# Designing a minibinder against a DUF5071 domain

A phenylalanine on one of the target's helices lies amid a site made of helical faces and an exposed strand. The target is a DUF5071 domain-containing protein from Gammaproteobacteria, and the sequence may be just one domain of it.

Target: MEEAQTAAPQKAGICWIQEAQWPRLLDIAEDHDLLESTWEEWRAKTEEMIEVFATRQIFIDRVEVDVEELLAWCNEKGKPVNASSRAEYVTAKMMAQKALPSAD

Starting binder: MSKEEEAKEFIEKFRYEIVEKGASVYLELDSTGYYLVLEIERGKGRFRIVFEFDVDDIDEFVEQVEKLMKVVKEALEEAKKAQ

Predicted starting complex, target first:
């Protein structure tokens, strides 16, 4: 009777931007005023939150987002680059990753 | 009322429970499954965490969300204490 207590593990993901791409993200994001001006400040806050969840056995994956790919995706969808579209992009990547095992 | 609409109404109750903690949650779904997006205030911006559930049954989804949200509430309280 072990299955019900810790049911199927949930996968969790958060948008992760590499340091080298941070200036480009600030350049293209319509919500740049809401983003930390430095990557290090953003990284520190983000990793603190990841750790808070990790102590409770919720493990959040860093879903790497390429800023140019994000921009292209947003343009294709007719959306600005902002917090909402970044989250939608992360969700889309997780959906696509889940679907891959059935594709050749 | 469809099962998807029932799931959204179920999730709405947690939105009310966590709004005072500076957080929000909503459901996304497609042919690959159920996804829950948790937003947590961070100064002027927000963290956004996407949870993917590996379930086929709406009742099992509801049970797993209830367990997750208990943990989320504890994590949100810890995050506030950390200043």
């Amino acid at each position: 009777m072990e299955e019900a207590q810790t049911a199927a593990p949930q996968k969790a993901g958060i948008c992760w931007i590499q340091e080298a791409q941070w200036p480009r993200l600030l350049d293209i994001a319509e919500d740049h005023d809401l983003l930390e001006s430095t990557w290090e400040e953003w990284r520190a806050k983000t990793e603190e939150m990841i750790e808070v969840f990790a102590t409770r056995q919720i493990f959040i994956d860093r879903v790497e987002v390429d800023v140019e790919e994000l921009l292209a995706w947003c343009n294709e969808k007719g959306k600005p680059v902002n917090a909402s579209s970044r989250a939608e992009y992360v969700t889309a990547k997780m959906m696509a990753q889940k679907a891959l095992p059935s594709a050749d | 009322m469809s099962k998807e609409e029932e799931a959204k109404e179920f999730i709405e109750k947690f939105r009310y429970e966590i709004v005072e903690k500076g957080a929000s949650v909503y459901l996304e779904l497609d042919s690959t499954g159920y996804y829950l997006v948790l937003e947590i205030e961070r100064g002027k911006g927000r963290f956004r965490i996407v949870f993917e559930f590996d379930v086929d049954d709406i009742d099992e989804f509801v049970e797993q969300v209830e367990k997750l949200m208990k943990v989320v509430k504890e994590a949100l309280e810890e995050a506030k204490k950390a200043q």

Every structure and binding outcome here is computed rather than measured. The 83-residue binder lays its third strand along target K11 to G13, while its second helix covers target F53, R56 and I58. Each variant makes one substitution in the template, the best design so far, and is compared with it.

## The binder's sheet

Binder R42, on the second strand, forms a salt bridge with target E36 and a hydrogen bond with T46. What does R to V at position 42 do to the predicted strength of the complex? It weakens it, and the template stays. Valine only grazes target M49 and is probably too short to replace the lost contacts.

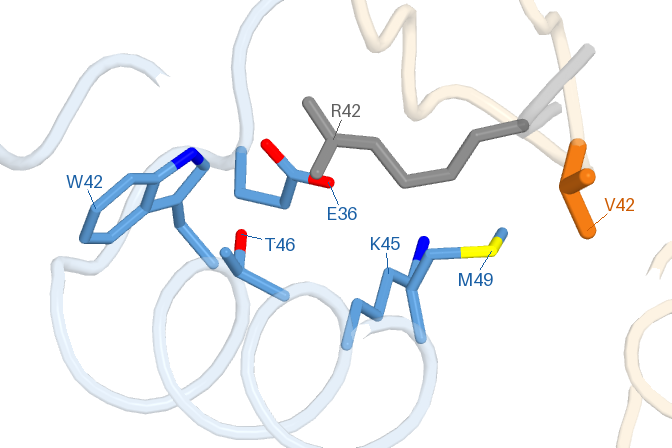
R to V at position 42 near target E36, T46 and M49, with the old side chain gray, the new one orange and target residues blue. Only one of the repeated predictions is pictured each time, with dashes for its possible hydrogen bonds; some don't hold up in repeat predictions, and the text doesn't count them.

Binder F51, on the third strand, rests against target A12 and I58. Does F to E at position 51 weaken or strengthen the modelled association? It weakens it greatly and is dropped. No reliable pose emerges, plausibly because a charged group is costly to bury against nonpolar side chains.

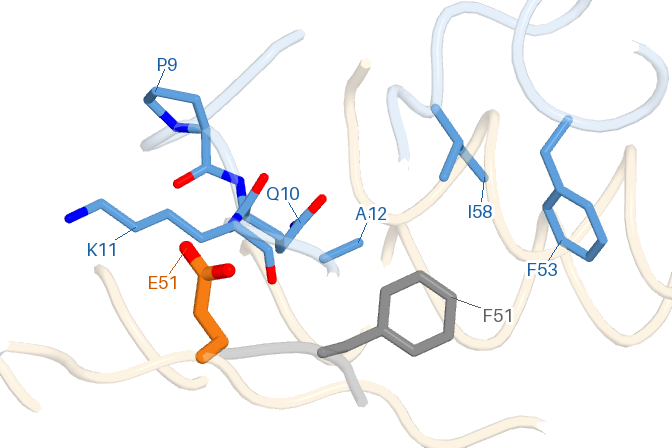
F to E at position 51, laid onto the template's pose, near target A12, F53 and I58.

Binder F47 lies against target K45, T46 and M49. Would F to T at position 47 be a gain or a loss for predicted binding? Neither one, so phenylalanine stays. Threonine keeps only the M49 contact, while binder R42 gains a hydrogen bond to the backbone of target K45. The ring appears dispensable in this template.

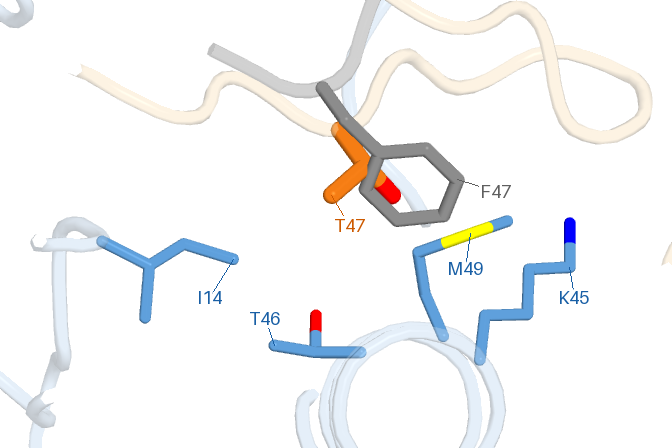
F to T at position 47 near target K45, T46 and M49.

Binder F53 touches target Q10, and its backbone hydrogen-bonds to K98. What does F to Q at position 53 do to the computed strength of the complex? It weakens it sharply and is discarded. Glutamine scarcely reaches Q10, the K98 bond disappears, and binder D30 and Y35 lose target M95. The ring may hold this end of the sheet in position.

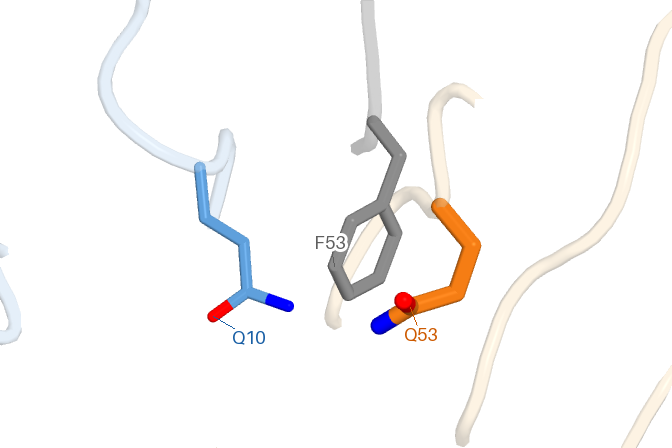
F to Q at position 53 beside target Q10.

Binder R42 still reaches target E36 and T46. Does R to H at position 42 weaken or strengthen the predicted association? It does neither, and arginine remains. Histidine settles against target K45 and M49. Taken with valine, this suggests that sufficient reach matters more here than the salt bridge itself.

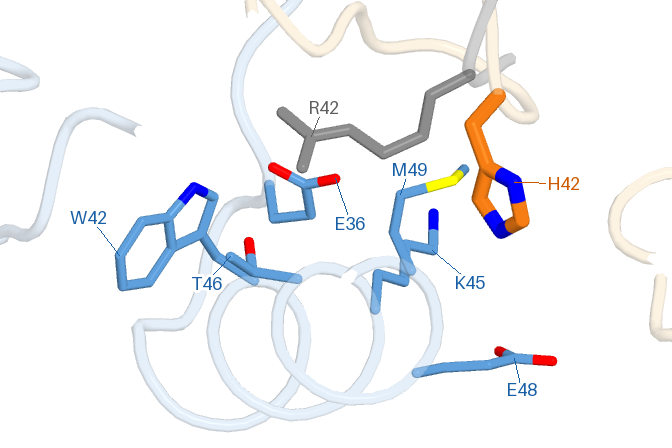
R to H at position 42 near target E36, K45, T46 and M49.

## The second helix

Binder L68 sits against target I58. Would L to A at position 68 be a gain or a loss for modelled binding? A large loss, so leucine stays. Alanine hardly touches I58, and binder E78 no longer packs against target R56. The smaller side chain probably leaves a gap in the nonpolar seal between the proteins.

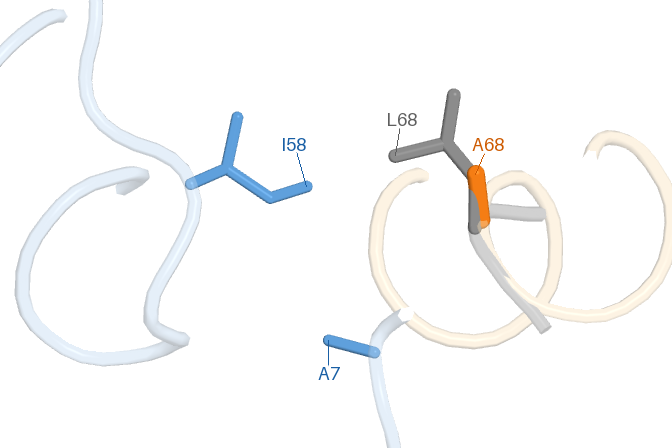
L to A at position 68 near target A7 and I58.

Binder A82, near the helix's end, has no lasting contact with the target. What does A to L at position 82 do to the predicted strength of the complex? It strengthens it, and this variant becomes the template. Leucine reaches target E48, probably lying along the carbon stem of that side chain. Even a charged residue offers some nonpolar surface.

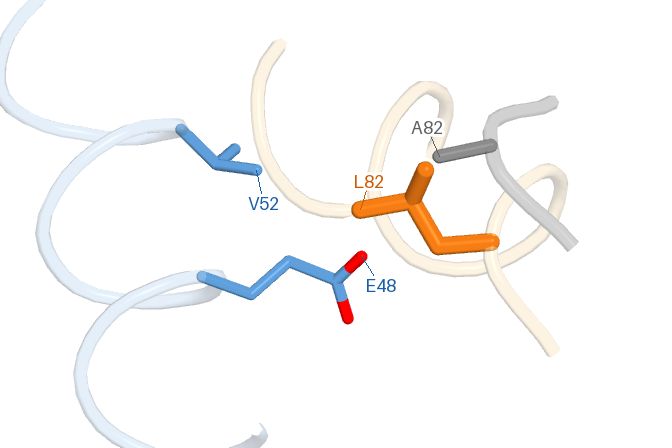
A to L at position 82 near target E48 and V52.

## The rim of the interface

Binder E28, on the first strand, just brushes target T91. Does E to Q at position 28 weaken or strengthen the computed association? It does neither and is not kept. Glutamine hydrogen-bonds to T91, but binder E52 loses its salt bridge to target K98 and binder R48 its bond to target A83. The gains and losses may cancel.

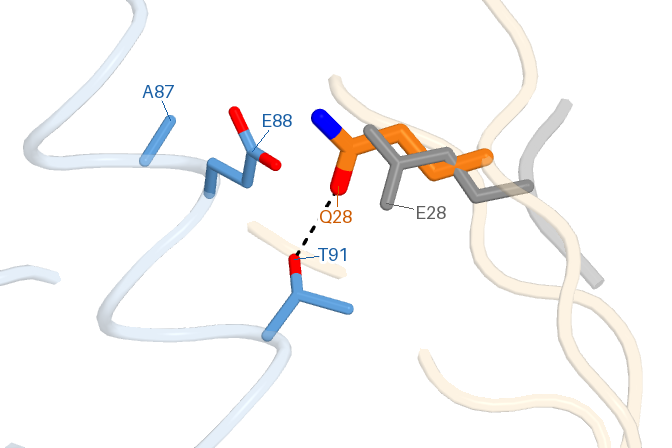
E to Q at position 28 near target A87, E88 and T91.

With binder E28 again barely reaching target T91, would E to D at position 28 be a gain or a loss for predicted binding? Neither one, and the template is unchanged. Aspartate also only skims T91, and binder D30 and T32 lose contacts with target M95 and K98. This position seems tolerant of similar polar side chains.

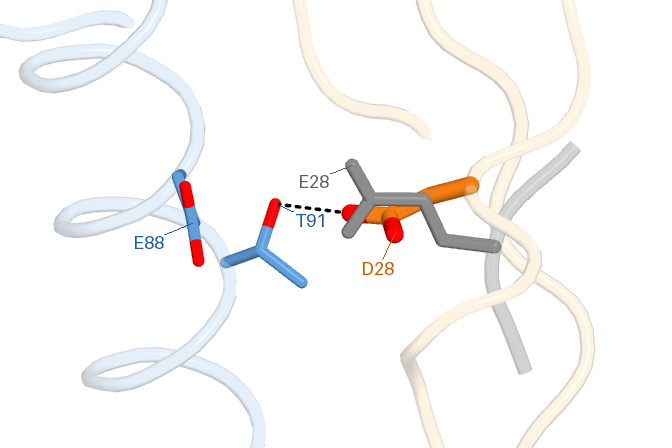
E to D at position 28 near target E88 and T91.

Binder Q64, on the second helix, makes no consistent target contact. What does Q to F at position 64 do to the modelled strength of the complex? It weakens it, so glutamine stays. The ring meets target A8, while binder R48 loses its bond to target A83. These contacts do not clearly explain the result, though a loop may offer a large ring little shelter.

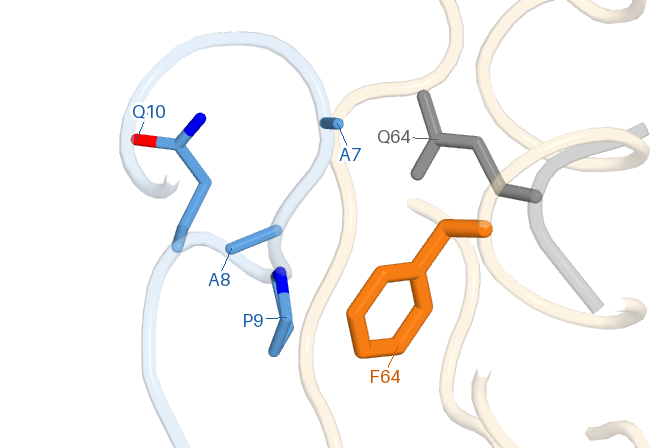
Q to F at position 64 beside the target loop from A7 to Q10.

## The third strand

In the template carrying L82, binder F51 still contacts target A12 and I58. Does F to E at position 51 weaken or strengthen the predicted association here? It again weakens it greatly and is rejected. The binder takes a different pose, with no stable target contact for the glutamate, supporting the inference that this patch disfavors a buried charge.

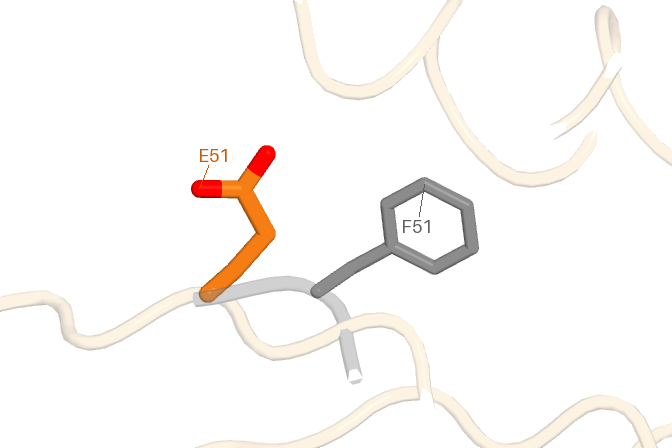
F to E at position 51, with the template laid onto the variant's pose and no target residue close enough to draw.

Binder R48 lies over target A83, S84 and A87 and hydrogen-bonds to the A83 backbone. Would R to D at position 48 be a gain or a loss for computed binding? A large gain, and the new template carries both D48 and L82. Aspartate touches only A87, while binder R46 now packs against A83 and hydrogen-bonds to S84. Removing one long, positive side chain may let its neighbor settle in.

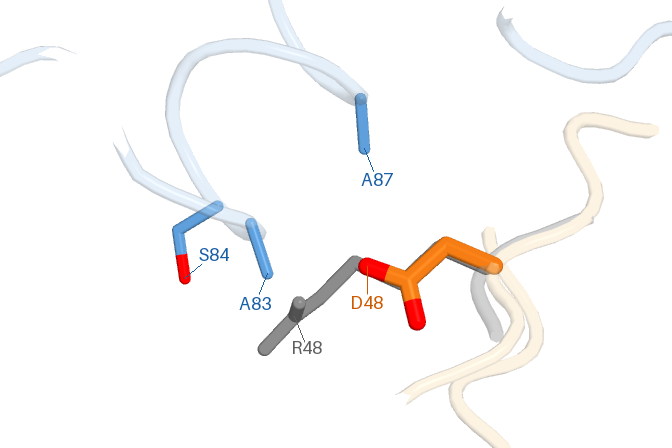
R to D at position 48 near target A83, S84 and A87.

Binder F47 now nestles among target I14, T46, M49 and I60. What does F to R at position 47 do to the predicted strength of the complex? It weakens it severely, so phenylalanine stays. Arginine forms a salt bridge with target E36 and a hydrogen bond with T46, but the pose shifts and binder R42 and R46 lose their bonds to target K45 and S84. Unlike the small, neutral threonine tried earlier, a long charged chain seems unable to fit this largely nonpolar pocket.

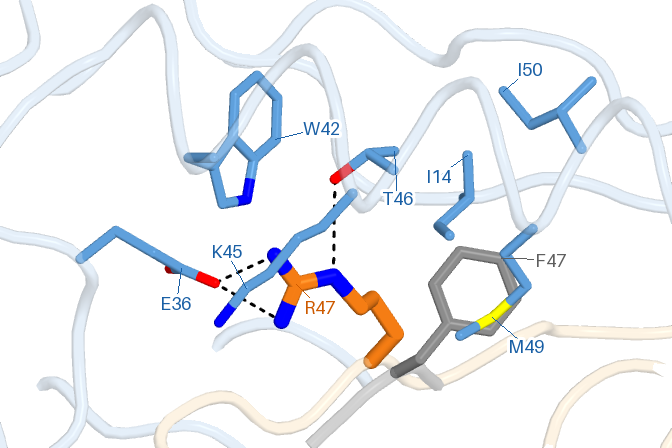
F to R at position 47 near target I14, E36, K45, T46 and M49.

## The flanks of the site

Binder Q64 now grazes target A7 and A8. Does Q to E at position 64 weaken or strengthen the modelled association? It does neither and is set aside. Glutamate lightly touches target P9 and Q10. A flexible polar residue apparently suits this edge, charged or not.

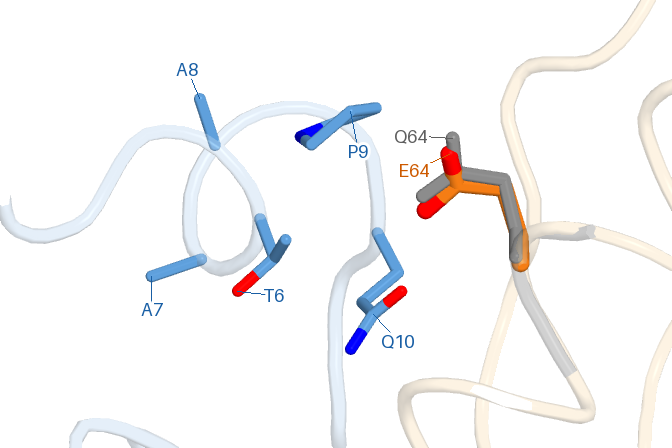
Q to E at position 64 beside the target loop from A7 to Q10.

Binder D48 rests on target A87. Would D to H at position 48 be a gain or a loss for predicted binding? Neither one, so aspartate remains. Histidine covers target A83 and A87, while binder R46 loses its packing on A83. The earlier gain therefore probably owes more to removing arginine than to adding a negative charge or any single contact.

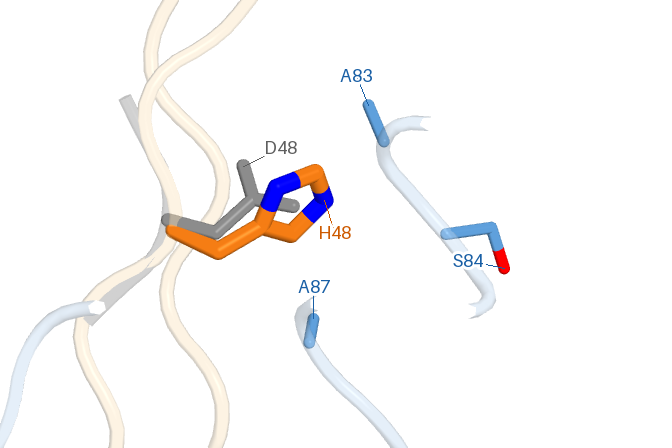
D to H at position 48 near target A83, S84 and A87.

Binder Y35, on the second strand, spans target T91, M94 and M95. What does Y to H at position 35 do to the computed strength of the complex? It weakens it, and tyrosine stays. Histidine keeps only T91, and binder T32 loses target K98 and A99. The smaller, more polar ring probably covers the two methionines poorly.

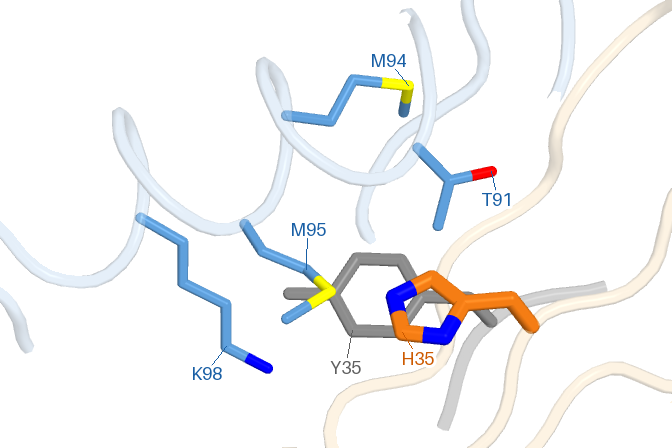
Y to H at position 35 near target T91, M94, M95 and K98.

## What the target wants

The best design combines A to L at position 82 with R to D at position 48. It is predicted to bind far better than the start, with a confidently modelled interface.

Final binder: MSKEEEAKEFIEKFRYEIVEKGASVYLELDSTGYYLVLEIERGKGRFDIVFEFDVDDIDEFVEQVEKLMKVVKEALEEAKKLQ

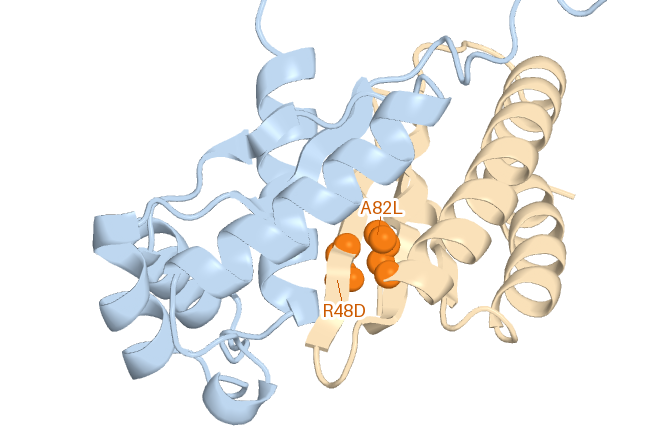
The whole final complex, with the target pale blue, the binder pale orange and the side chains that differ from the start as orange spheres.

The modelled interface rests on backbone pairing of binder V50 and E52 with target G13 and K11, flanked by binder L38, I40 and I49 against target F53, though none of these was varied. Around that core, the predictions favor large nonpolar or aromatic side chains: binder F51 and L68 against target I58, binder F53 by target Q10, binder Y35 over target M94 and M95, and binder L82 reaching target E48.

They also favor aspartate or histidine over arginine at binder position 48, and arginine or histidine over valine at 42, while positions 28 and 64 accept the polar replacements tried. They argue against glutamate at 51, arginine at 47, glutamine at 53, phenylalanine at 64 and smaller side chains at 35 or 68, and suggest that a new hydrogen bond or salt bridge is worth little if it unsettles the surrounding contacts.